User: The target is vitelline membrane outer layer protein 1 homolog, from Hyloidea.

Target sequence: MLPVLLLLGTLQNLVVAETIISVPNGAPWGDWGPMETCDEDTIIQGFQLKVEKPRGRLIDDTALNGIALYCTKNSSWEVVKIIKSAEGPFGTWRPVIWCHSGFLKNFTLRVEFKVRGDNTAANNIKFTCSDGSVVEGNGLSWGTYGPWSYDCNKGLRGIQTKVQGRRGAFRDEVGLTDVKFMCR

Starting nanobody, numbered sequentially: QVQLQESGGGLVQAGGSLRLSCAASGRTLSDGASGWFRQAPGKEREFVAAVFPEFDYSYNADSVKGRFTISRDNAKNTVSLQMNSLKPEDTAVYYCAAGSRNYFRLADADYWGQGTQVTVSS

Model: All structures and effects of edits here are inferred from computed predictions, not measured.

User: I need a binder at least as good as the starting design. Does F52I/E54V/F55M/Y57K clear that bar?

Model: No, it is predicted to fall far short, with no reliable pose. In the starting CDR2 loop, F52 rests on target I82, E54 forms a salt bridge with target K84, F55 lies against target A68, I82, K84 and W93, and Y57 against target Y70, V79, V96 and W98. Stripping aromatic rings from this largely hydrophobic surface probably hurts, though no single edit can be blamed.

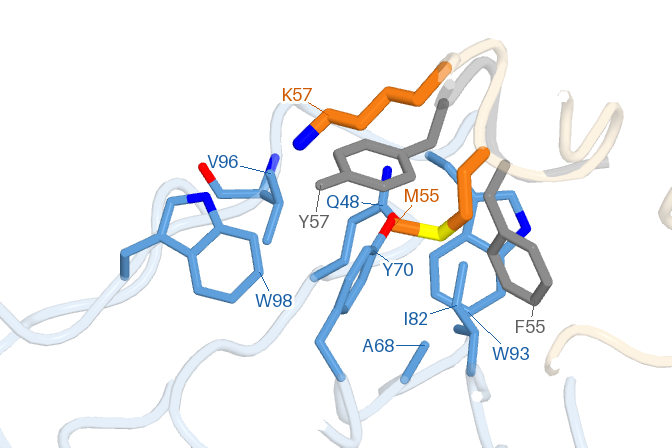
F55M and Y57K overlaid on the earlier pose near target Y70, I82 and W93, with old side chains gray, new ones orange and target residues blue. Only one of the repeated predictions is pictured each time, with dashes for its possible hydrogen bonds; the description keeps to bonds found in a majority of the models.

User: Tell me whether N102F affects how the binder binds the target.

Model: It seems to: predicted binding weakens sharply, and the placement becomes uncertain. N102, in CDR3, hydrogen-bonds to the backbone of target I82, partly through its own backbone. A bulky ring may not fit where the chains come so close.

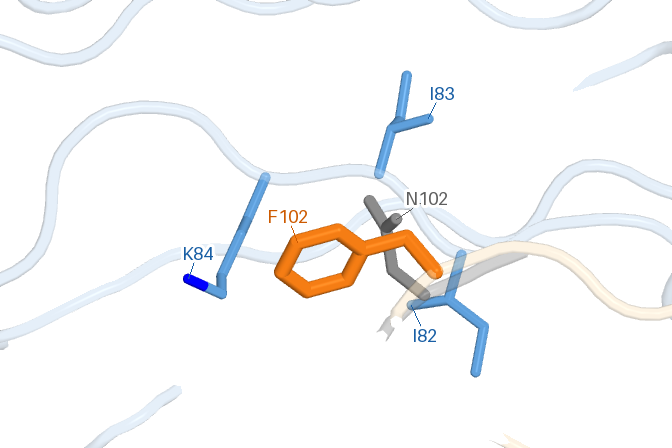
N102F beside target I82, I83 and K84.

User: Does F52L/F55D/Y59F/R105K favour binding or disfavour it?

Model: It strongly disfavours it in the prediction, leaving no dependable pose. Binder Y59 rests on target W77 and E78 and hydrogen-bonds to the latter's backbone, while binder R105 forms salt bridges with target D39 and D41. Losing a hydroxyl, shortening that positive side chain, shrinking F52 or putting a charge in F55's hydrophobic site could each contribute.

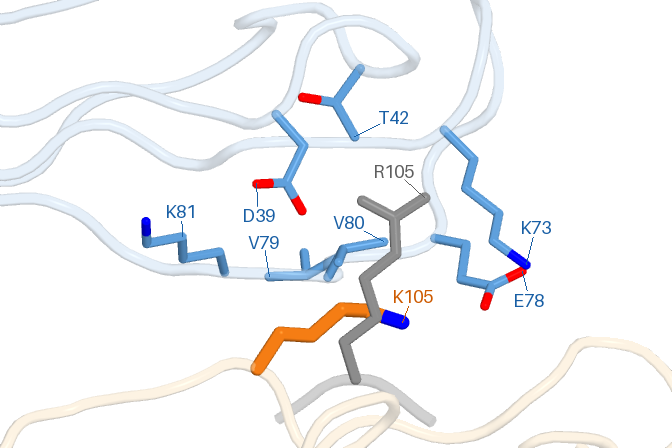
R105K overlaid on the earlier pose near target D39 and V80.

User: Is R105I at least as good as the running best?

Model: No, it is predicted to be far worse, with no settled pose. Isoleucine might still touch target V80, as arginine does, but cannot pair with target D39 and D41. That suggests the charge matters.

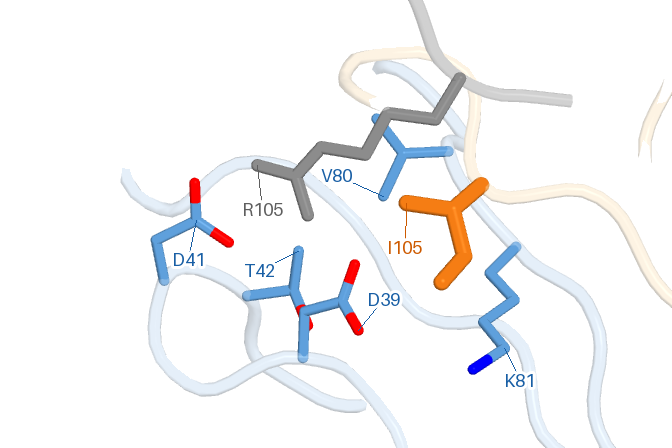
R105I near target D39, D41 and V80.

User: Does F52L alone affect binding?

Model: It seems to: modelled binding drops steeply, and no convincing pose remains. Leucine is still hydrophobic, so the contact with target I82 may need phenylalanine's size or flat shape.

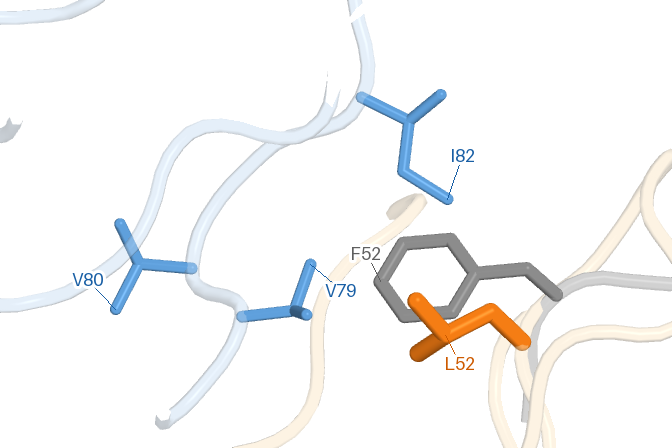
F52L near target V79, V80 and I82.

User: Does E54Q favour binding or disfavour it?

Model: The prediction favours it, making this the running best. Binder E54 pairs with target K84 but also sits near the negative target E87. Neutral glutamine only grazes these and target W93, and binder F52 gains contact with target V79. Relief from repulsion may outweigh the lost salt bridge.

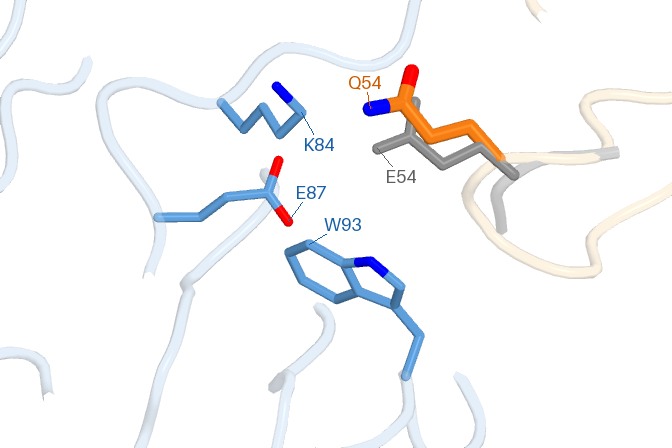
E54Q near target K84, E87 and W93.

User: Does F55Y/R101Y/N102D/F104M at least match the running best?

Model: No, it is expected to fall far below it, and its pose is unreliable. Binder R101 has no steady contact to lose, but N102 and F104 pair their backbones with target I82 and V80. New side chains might disturb that pairing, or the added hydroxyl might not suit F55's site; the effects cannot be separated.

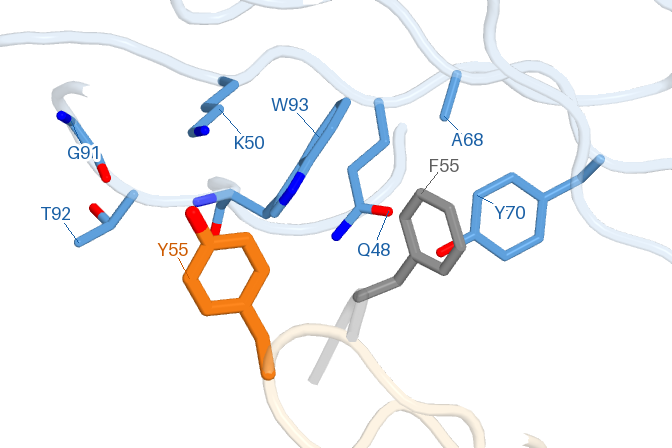
F55Y overlaid on the earlier pose near target Q48, A68 and W93.

User: Tell me whether P53F/Q54E/Y103R/A107S affects binding.

Model: It seems to: predicted binding improves, and all these edits carry forward. Binder Y103 rests on target K81; arginine keeps that contact and adds a salt bridge to target D39, despite K81's like charge. Restored E54 again lies by target K84 and E87, while binder positions 53 and 107 make no steady contact before or after. The new salt bridge is a plausible cause, but this trial does not isolate it.

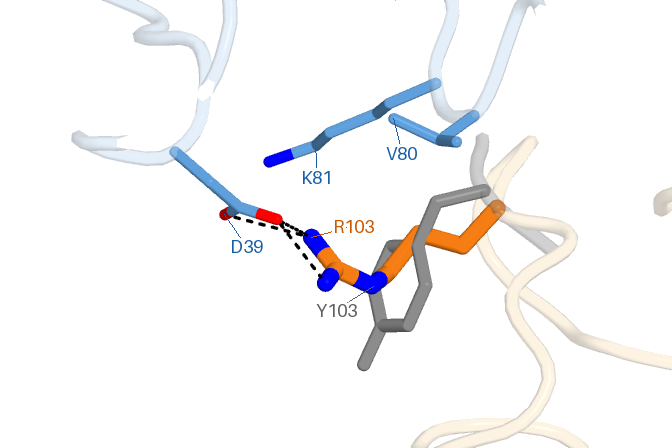
Y103R near target D39, V80 and K81.

User: Does F52Y/F55L/Y59G/F104V help binding or hinder it?

Model: It is predicted to hinder it, and the pose shifts. Binder Y52 keeps target I82 but loses V79, binder L55 loses its packing on target Q48, A68 and K84, and binder G59 and V104 have no steady contacts. Binder Y57 gains target I82, but N102's backbone bond and R103's salt bridge disappear. Smaller side chains probably brace the loops less well.

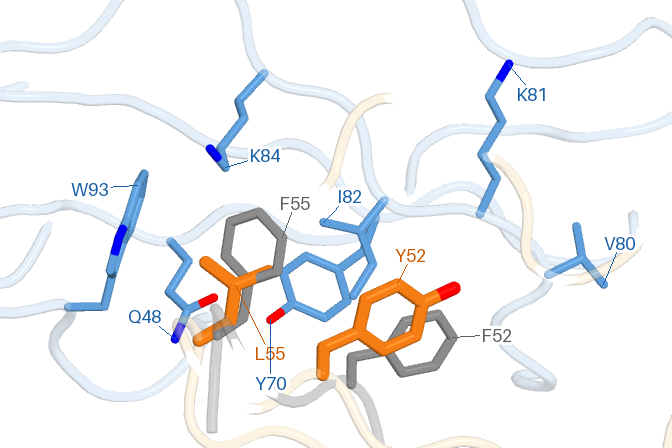
F55L and F52Y near target Q48, I82 and W93.

User: Does R103Y hold up against the running best?

Model: No, it is computed to fall far short. Tyrosine touches target D39 and K81 and hydrogen-bonds to D39, but the salt bridge is gone. This reversal isolates arginine's value in this design, suggesting that D39 prefers a charged partner.

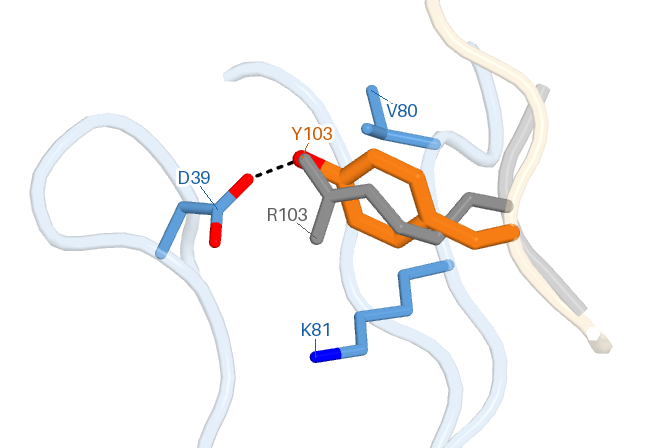
R103Y near target D39, V80 and K81.

User: Does F55G affect binding?

Model: It seems to: predicted binding is much weaker, without a trustworthy pose. Glycine removes the ring lying against target Q48, A68, I82, K84 and W93, probably leaving a gap and loosening the loop.

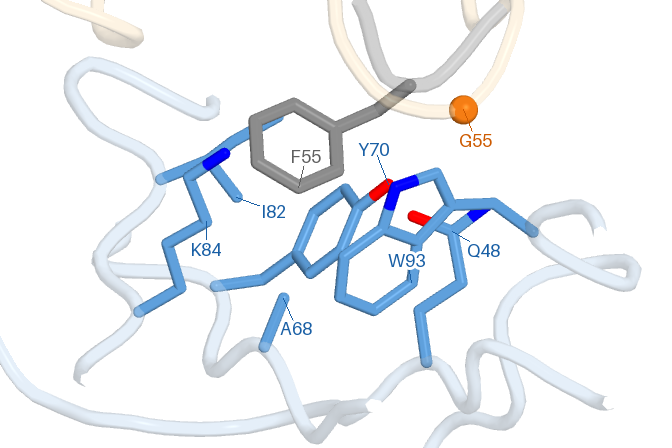
F55G overlaid on the earlier pose near target A68, I82 and W93.

User: Does F55Y/Y57I/Y59F/F104Y favour binding or disfavour it?

Model: The prediction heavily disfavours it and yields no clear pose. Isoleucine may cover less of target Y70, V79, V96 and W98 than binder Y57 does. The other edits only add or remove hydroxyls, and their separate effects are unknown.

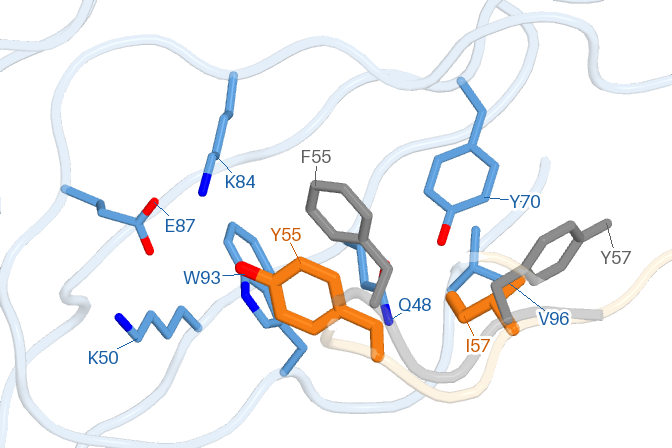
F55Y and Y57I overlaid on the earlier pose near target Y70, W93 and V96.

User: I need to at least equal the running best. Does D108S manage that?

Model: Yes, it is predicted to surpass it by a wide margin and takes its place. Neither aspartate nor serine at this CDR3 position steadily touches the target. Binder Y57 gains contact with target I82, while binder F55 loses its backbone hydrogen bond to target Q48. These contacts do not explain so large a gain. D108 does lie near target D39 in the starting design, so removing its charge may ease repulsion.

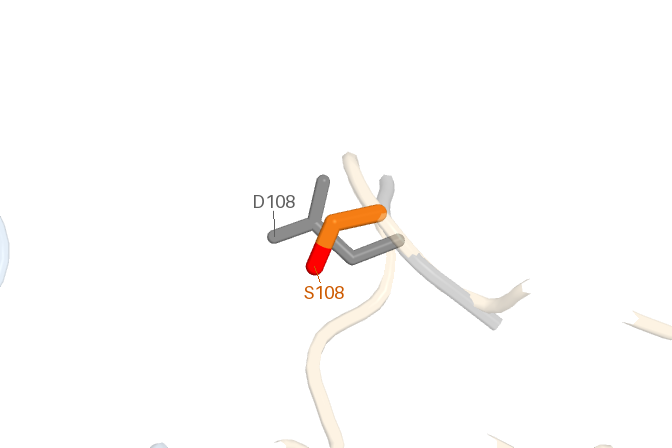
D108S, with no target residue close enough to be drawn.

User: Tell me whether F52S affects binding.

Model: It seems to: expected binding falls sharply, and the pose is left in doubt. Small, polar serine probably cannot cover target V79 and I82 as phenylalanine does, consistent with leucine's result.

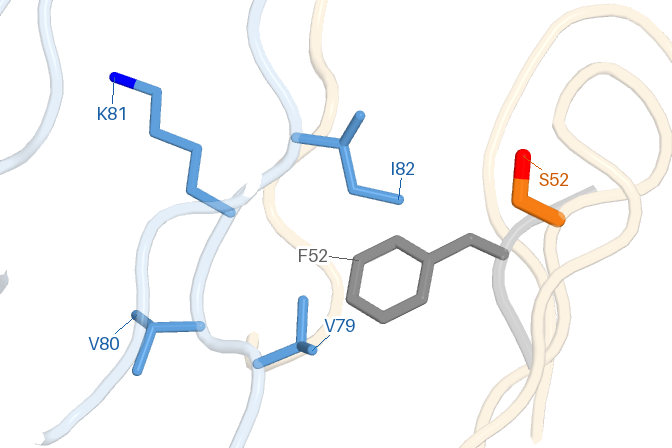
F52S near target V79 and I82.

User: Does F55Y alone favour binding or disfavour it?

Model: It strongly disfavours it, as modelled. Tyrosine keeps phenylalanine's packing partners and restores the backbone hydrogen bond to target Q48, though binder Y57 loses target I82. The contacts hardly explain the drop; the hydroxyl may be costly to bury.

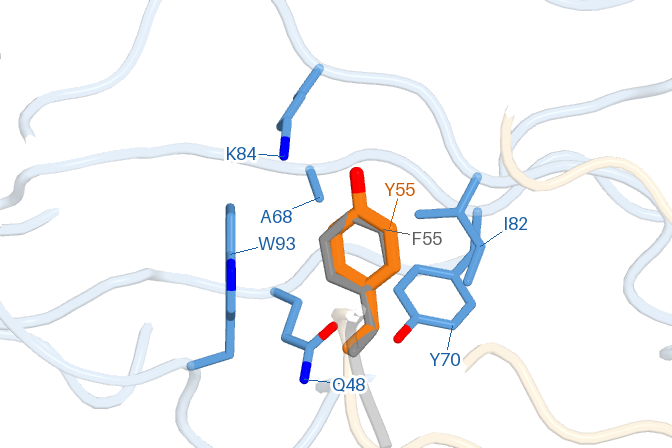
F55Y near target Q48, A68, I82 and W93.

User: Does Y57H/R101S/R103L/R105S reach the level of the running best?

Model: No, it is predicted to land far below, with no credible pose. Binder R101 only brushes target K81 and I82, but replacing R103 and R105 removes the charges that pair with target D39 and D41. Histidine also offers Y57's hydrophobic patch a smaller, more polar ring. Either loss could matter.

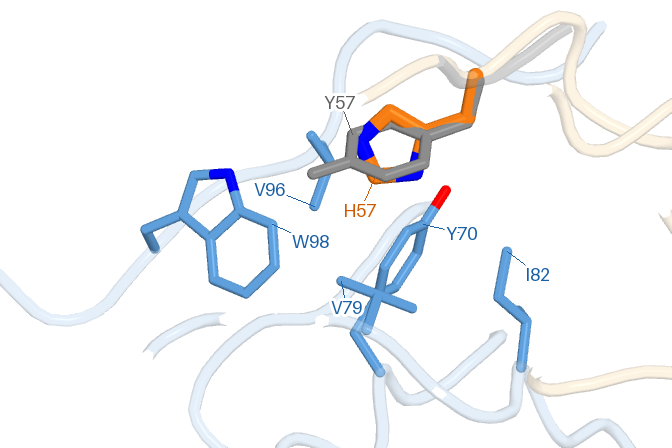
Y57H overlaid on the earlier pose near target Y70, V79, I82, V96 and W98.

User: Which design is best overall?

Model: The one carrying P53F/Y103R/A107S/D108S, with a confidently modelled interface and far better predicted binding than the start.

Its sequence: QVQLQESGGGLVQAGGSLRLSCAASGRTLSDGASGWFRQAPGKEREFVAAVFFEFDYSYNADSVKGRFTISRDNAKNTVSLQMNSLKPEDTAVYYCAAGSRNRFRLSSADYWGQGTQVTVSS

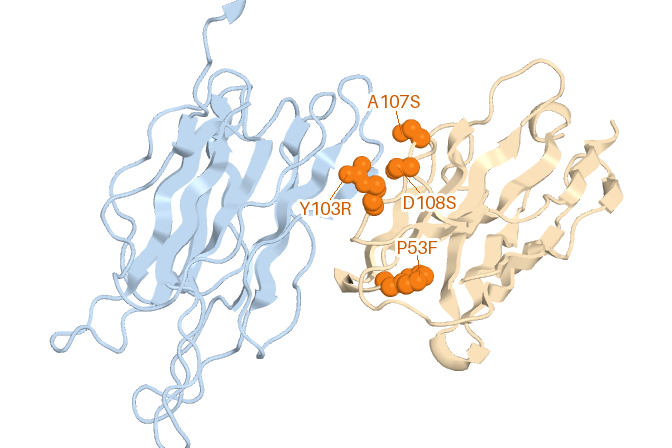
The final complex, with the target pale blue, the binder pale orange and side chains that differ from the start as orange spheres.

User: What does this target want from a binder?

Model: The predictions favour aromatic side chains in CDR2: F52 on target V79 and I82, and F55 on target A68, I82 and W93. Binder Y57, against target Y70, V96 and W98, and Y59, against target W77 and E78, also carry the interface, though neither is edited alone.

In CDR3, they favour R103 facing target D39, R105 facing target D39 and D41, and serine over aspartate at 108. Binder N102 and F104 pair their backbones with target I82 and V80. The salt bridge from binder E54 to target K84 appears dispensable.

The predictions argue against shrinking F52 or F55, adding a hydroxyl to F55, placing a bulky ring at 102, or giving up the positive charge at 103 or 105.